Target: OTU domain-containing protein from Streblomastix strix, MRNIQVQTQNSVPDEIEIMRQEVQLIGGTVRNNRGMGNCLFYAIADQLHRLGVTAATVRRDTCQYLLDHMQENIELFDETESIENYGKRMQQNGEYGDRRLFRAICNLYHVRIRIRMVNNVTFEQGDDHDPIIEIGYVSRIHYVSIRFD
Starting nanobody, numbered sequentially along its chain: QVQLVESGGGSVQAGGSLRLSCAASGTIRDLWIVGWFRQAPGKEREGVAALIVGNGLTYYADSVKGRFTVSLDNAKNTVYLQMNSLKPEDTALYYCAAIPRGTSLSSYESSYGYWGQGTQVTVSA

Predicted structure:
Amino acid sequence: MRNIQVQTQNSVPDEIEIMRQEVQLIGGTVRNNRGMGNCLFYAIADQLHRLGVTAATVRRDTCQYLLDHMQENIELFDETESIENYGKRMQQNGEYGDRRLFRAICNLYHVRIRIRMVNNVTFEQGDDHDPIIEIGYVSRIHYVSIRFD
Amino acid sequence: QVQLVESGGGSVQAGGSLRLSCAASGTIRDLWIVGWFRQAPGKEREGVAALIVGNGLTYYADSVKGRFTVSLDNAKNTVYLQMNSLKPEDTALYYCAAIPRGTSLSSYESSYGYWGQGTQVTVSA
């Protein structure tokens, strides 16, 4: 009786590899980062390199904008954390940014943002007349920059 | 089509001040960003400052932060670069440049599309 050795295979590529493939088919490139909790701000800074901003500057200025314009964003927050507490916490290096910052980013930099997810799902925020930036969102936590040639 | 014209360059001693102007021929509201750049002889062109036209937000290179100020006069279609506490290393040909609204910033080819001819700033020791 032959012993059949069970081969373990990678079951499914992680979402970043799926996104790389989908983006490549439409002429783009995923620009990843080692940002961990800073990943959203690295992705935004890469899209806004013409301003000369860093991820740290993007975090600081976006959080300050949110705190200065809380009424514009209050509906994005519920009783689990106030917008004020979120904005102050989010000023700290390494805190994971999320979708609650997108309107503030758009209004601060006067841009429209497209967030791409796997299976070509997209979400857009911002004014149709503003220039567009594009970032990817993978694995429910990680943000990357997307460039087209 | 937007034309950009710089003015206000000249010679000044270290510690002095100059104000550069960038006049736009069209409506400045049609621009997303106006940037100031400089190029010293034998060096690469570098970004100095930028202003987002829609809200007046400004960003500065570390080498000029606290000394240079960018501002916008919508009525005159003009962006200014106020340069204070000038140093010999600020000597360069200064350019303004702009990116129109409606640009895709995710495209590598979406660089500053409009450039002025430049104005010389010379700072003597």

Every structure and every verdict on binding here is computed from modelled complexes of nanobody and target; nothing has been measured.

What happens when the starting nanobody, the current lead, takes p.Ile52Phe in CDR2 + p.Arg101Asn in CDR3?

Result: The pair is predicted to be strongly deleterious, and the lead stays. Ile52 had packed on the target's Leu51, Tyr109 and His110, while Arg101 held a salt bridge with its Asp130. The new model has no reliable placement, so contacts cannot say which swap matters.

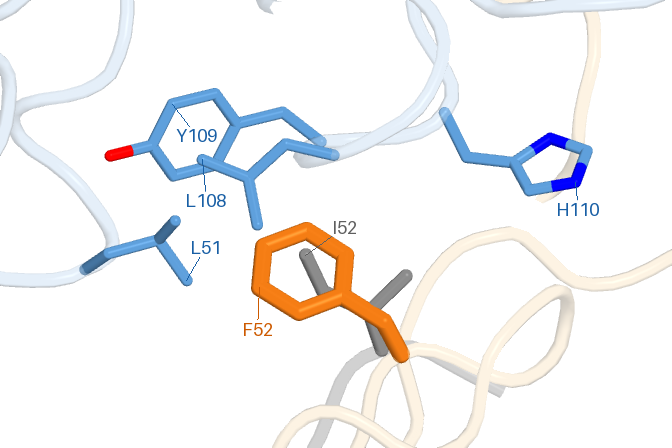
Close-up of p.Ile52Phe, with the old side chain gray, the new one orange and the target's Leu51, Leu108, Tyr109 and His110 blue. Here and below, any dashes link polar atoms that lie close in one sampled model; the text goes by what most predictions agree on, which may be fewer bonds.

How does the current lead respond to p.Tyr59Lys in CDR2 + p.Ile99Leu + p.Leu105Arg, both in CDR3?

Result: This trio ranks lower, and the lead is kept. Leu105 had packed on the target's Arg50, Pro131 and Ile133; Arg105 finds no steady partner. Lys59 still packs on Val53 but sits near Arg60, and Leu99 keeps its contact with Arg50. Added positive charge beside target arginines probably hurts, though the binder also shifts and the swaps are not separated.

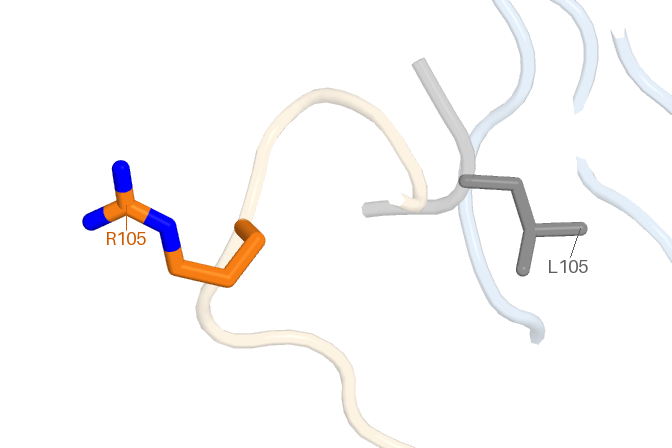
Close-up of p.Leu105Arg, the old binder laid onto the new pose, with no target residue close enough to be drawn.

Can CDR2 and CDR3 accept p.Ile52Leu + p.Leu105Pro together?

Result: The predicted effect is neutral, so the lead does not change. Leu52 keeps only Tyr109 of its three target neighbours, and Pro105 gives up Leu105's packing and backbone hydrogen bonds for a faint touch on Asp128. The binder shifts, and new contacts, including a salt bridge from its Glu109 to the target's Arg50, may make up for the losses.

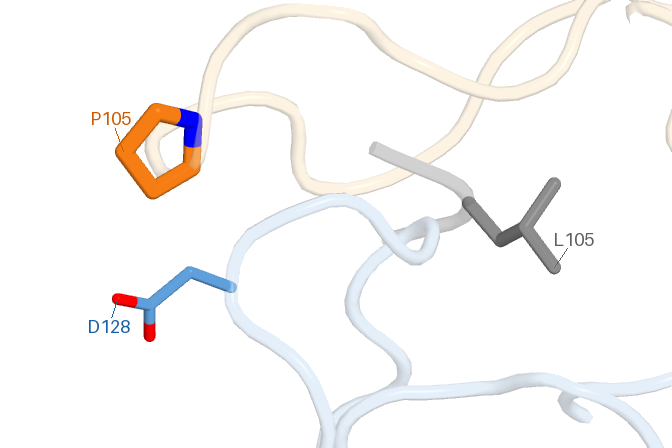
Close-up of p.Leu105Pro, the old binder laid onto the new pose, with the target's Asp128.

What does a large aromatic do at a small CDR3 position, with p.Gly102Trp?

Result: By the score it is neither superior nor inferior, and the lead remains. Gly102 had paired backbone to backbone with the target's His129; Trp102 has no steady contact. The binder's Trp32 also loses His110, while its Ala50 gains Leu51. The bulky ring probably fits poorly here, yet the predicted cost is negligible.

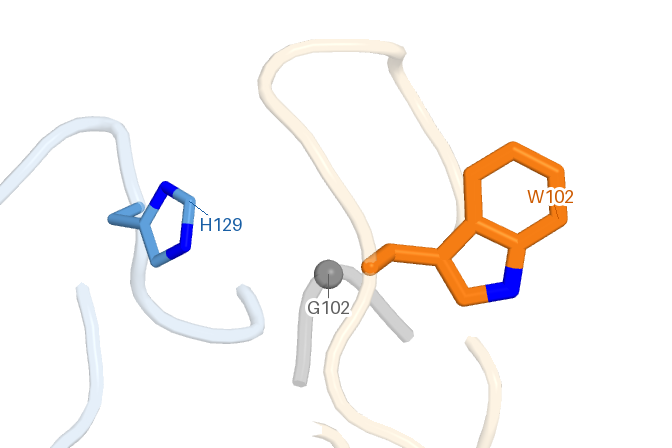
Close-up of p.Gly102Trp with the target's His129.

How does the lead fare with p.Trp32Leu in CDR1 + p.Thr103Tyr + p.Leu105Val in CDR3?

Result: The modelled interface deteriorates badly, and the lead stands. Trp32 had covered the target's Leu48, His110, Val111 and Pro131, and Thr103 and Leu105 had both paired with the backbone of Ile132. No trustworthy pose emerges for the variant, so the blame cannot be divided. Losing the broad tryptophan surface is one plausible factor.

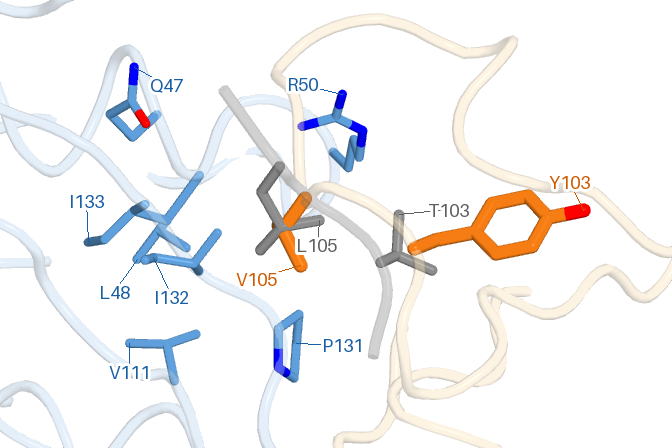
Close-up of p.Thr103Tyr and p.Leu105Val, the variant laid onto the earlier pose, with the target's Gln47, Leu48, Arg50, Val111, Pro131, Ile132 and Ile133.

What follows from p.Asn55Asp in CDR2 + p.Ser107Thr in CDR3?

Result: The pair is predicted to be deleterious, leaving the lead in place. Asn55's side chain had hydrogen-bonded to the backbone of the target's Leu108; Asp55 merely grazes His110. Position 107 loses its backbone hydrogen bond to Arg50. Asparagine's amide may suit this spot better than a carboxylate, but the swaps came together.

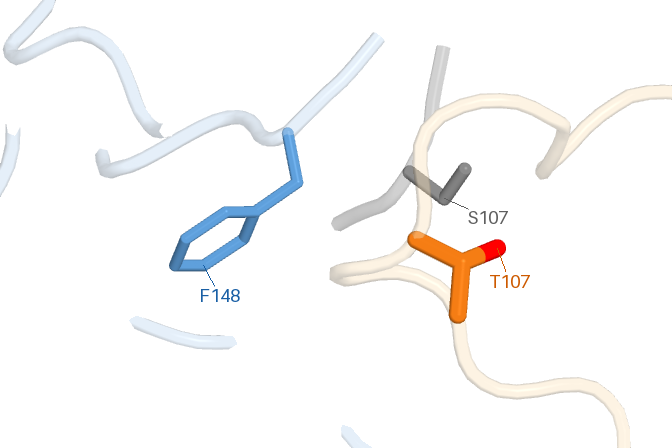
Close-up of p.Ser107Thr with the target's Phe148.

Does exchanging an aromatic for a positive charge matter in CDR3, with p.Tyr108Lys?

Result: The swap is predicted to be neutral, and the lead is unchanged. Tyr108 had packed on the target's Arg147; Lys108 packs on Asp149 instead, and the backbone pairing with Phe148 survives. An acidic neighbour probably helps to accommodate the lysine.

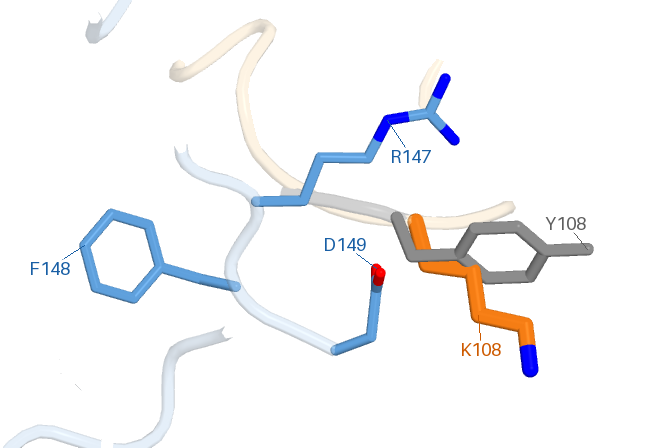
Close-up of p.Tyr108Lys with the target's Arg147, Phe148 and Asp149.

How does CDR3 take p.Arg101Asn + p.Ser106Trp?

Result: The double swap ranks level with the lead, which is retained. Asn101 lacks the charge for a salt bridge with the target's Asp130 and only grazes Pro131. Trp106 loses the backbone pairing with Phe148. New packing by the binder's Tyr108 on Asp46 and His49 may balance this.

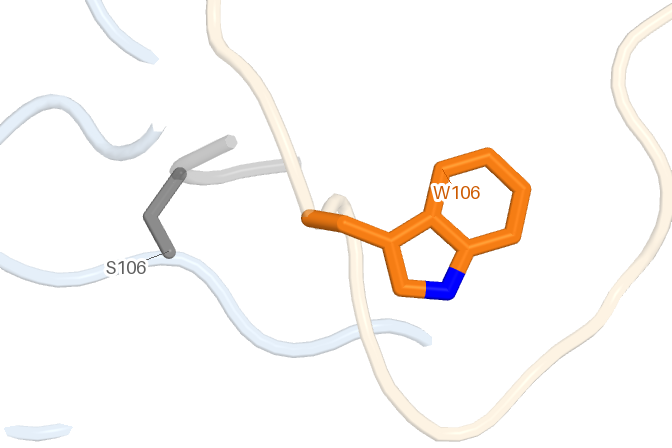
Close-up of p.Ser106Trp, the old binder laid onto the new pose, with no target residue close enough to be drawn.

What is the effect of p.Ser107Asn + p.Glu109Lys, two nearby CDR3 positions?

Result: The pair is predicted to be strongly beneficial and becomes the current lead. Asn107 keeps the backbone hydrogen bond to the target's Arg50, and position 109 has no steady contact before or after. Elsewhere Trp32 gains Leu51 and Tyr108 gains Asp46, while Ile52 loses His110. These modest changes do not explain so large a gain, or show which swap drives it.

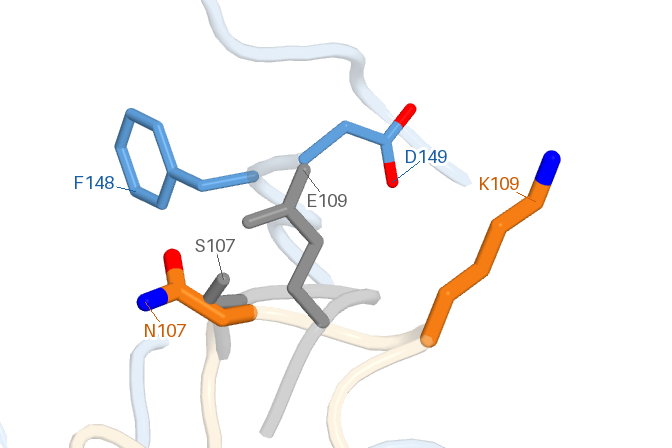
Close-up of p.Ser107Asn and p.Glu109Lys with the target's Phe148 and Asp149.

What if the new lead loses a small polar side chain in CDR3, with p.Ser104Gly?

Result: The predicted effect is strongly negative, and the lead holds. Both residues only graze the target's Ile132, so the direct contact explains little. The damage shows elsewhere: Trp32 no longer packs on Leu51 or His110, and Leu105 drops its backbone hydrogen bond to Arg50.

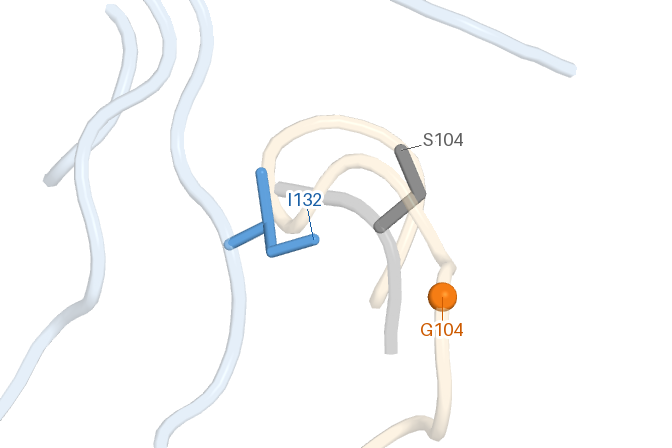
Close-up of p.Ser104Gly, the old binder laid onto the new pose, with the target's Ile132.

And what does one extra methyl group do in CDR2, with p.Gly54Ala?

Result: The swap is superior by the score and is carried forward as the current lead. Gly54 had only brushed the target's His110; Ala54 packs on it, probably because the methyl adds a little greasy surface. Ile52 regains His110, and Tyr59 gains a hydrogen bond to Asp61.

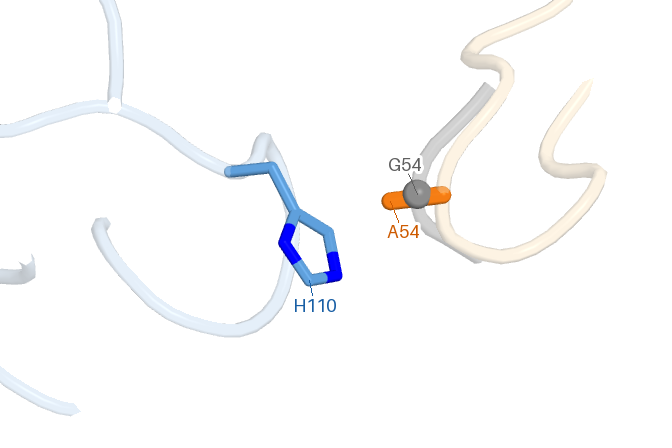
Close-up of p.Gly54Ala with the target's His110.

How does this lead tolerate p.Arg101Gly + p.Asn107Arg in CDR3?

Result: The pair ranks far lower, and the lead stays. Gly101 cannot replace Arg101's salt bridge with the target's Asp130, while Arg107 keeps the backbone hydrogen bond to Arg50. The lost charge may contribute, but p.Arg101Asn lost it too in a neutral pair, so it cannot be the whole story.

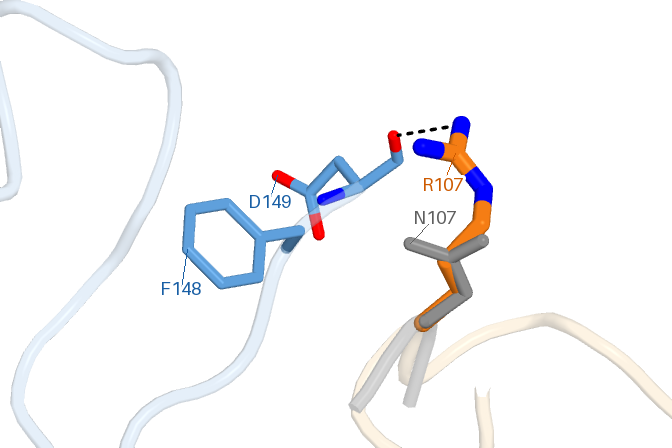
Close-up of p.Asn107Arg with the target's Phe148 and Asp149.

What comes of p.Gly56Ser in CDR2 + p.Ile99Val + p.Thr103Val in CDR3?

Result: The modelled interface improves, and the trio becomes the current lead. Ser56 makes no steady contact, Val99 only grazes the target's Arg50 where Ile99 had packed, and Val103 keeps the backbone pairing with Ile132. Ser106 gains hydrogen bonds to Gln47 and Glu134 but loses one to Ile132. No single swap can claim the gain.

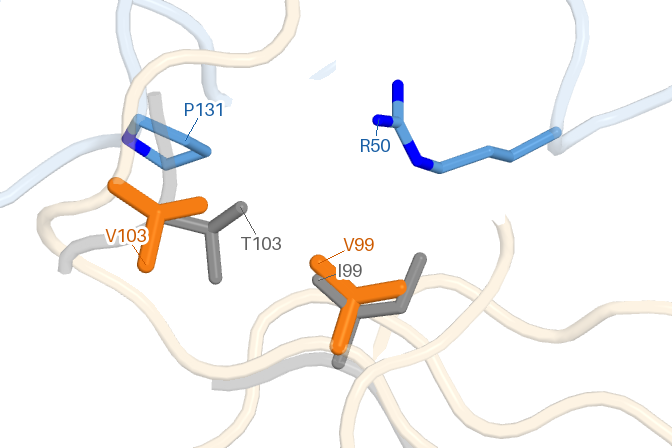
Close-up of p.Ile99Val and p.Thr103Val with the target's Arg50 and Pro131.

Is a larger aromatic any different in CDR3, with p.Tyr108Trp?

Result: The swap is predicted to be neutral, so the lead is kept. Trp108 holds Tyr108's contacts with the target's His49, Arg147 and Phe148 and adds packing on Asp46 and Gln47. The extra surface brings no predicted benefit, and the contacts do not show why.

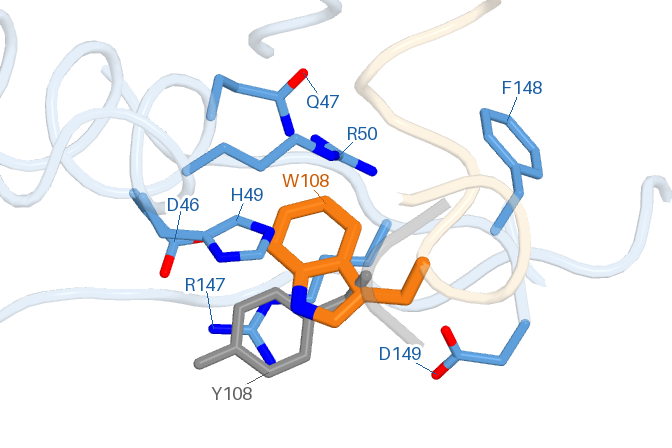
Close-up of p.Tyr108Trp with the target's Asp46, Gln47, His49, Arg50, Arg147, Phe148 and Asp149.

What changes with p.Ile33Val in CDR1 + p.Thr58Ala in CDR2?

Result: The pair ranks higher and is carried forward. Val33, one carbon smaller, still packs on the target's Leu51 but releases Arg50. Position 58 has no steady contact either way. Nearby, Tyr59 gains a hydrogen bond to Tyr109, which may help, though the swaps' shares remain unknown.

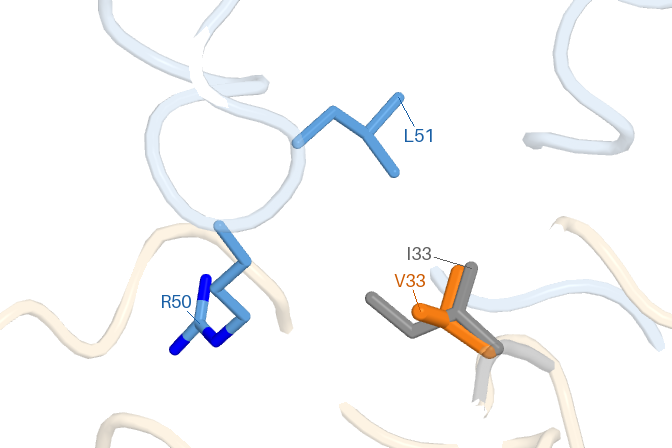
Close-up of p.Ile33Val with the target's Arg50 and Leu51.

Which design is the overall best? It is the one from this last round, predicted to be far superior to the start. It carries p.Ile33Val, p.Gly54Ala, p.Gly56Ser, p.Thr58Ala, p.Ile99Val, p.Thr103Val, p.Ser107Asn and p.Glu109Lys: QVQLVESGGGSVQAGGSLRLSCAASGTIRDLWVVGWFRQAPGKEREGVAALIVANSLAYYADSVKGRFTVSLDNAKNTVYLQMNSLKPEDTALYYCAAVPRGVSLSNYKSSYGYWGQGTQVTVSA

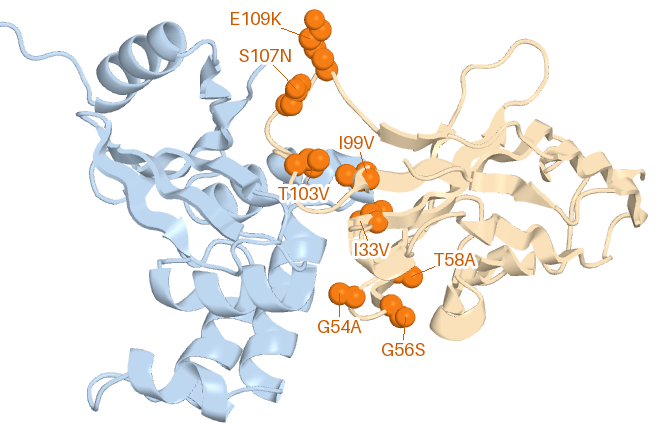
The whole final complex, target pale blue and binder pale orange, with side chains that differ from the start as orange spheres.

What does this target want from a binder? The predictions favor a broad aromatic at position 32, over the target's Leu48, His110 and Pro131, and compact greasy side chains at 33, 52 and 54 facing Leu51 and His110. Only p.Gly54Ala was tested alone among these. Asn55 and Tyr59 appear worth keeping for their hydrogen bonds, though their replacements were tried only in company.

In CDR3, much of the hold comes from backbone pairing with Ile132 and Phe148. Valine suits 103 within a favorable trio, and leucine at 105 remains the safest choice: arginine and valine came in losing combinations, proline in a neutral one. Arg101 offers a charge to Asp130, but its loss had mixed outcomes. Position 108 is forgiving, since tyrosine, lysine and tryptophan score alike. Asn107 with Lys109 is favored as a pair, for reasons the contacts leave open.

What should be avoided? Chiefly glycine at 104, the clearest single-swap loss, and, more tentatively, added positive charge near Arg50 and Arg60.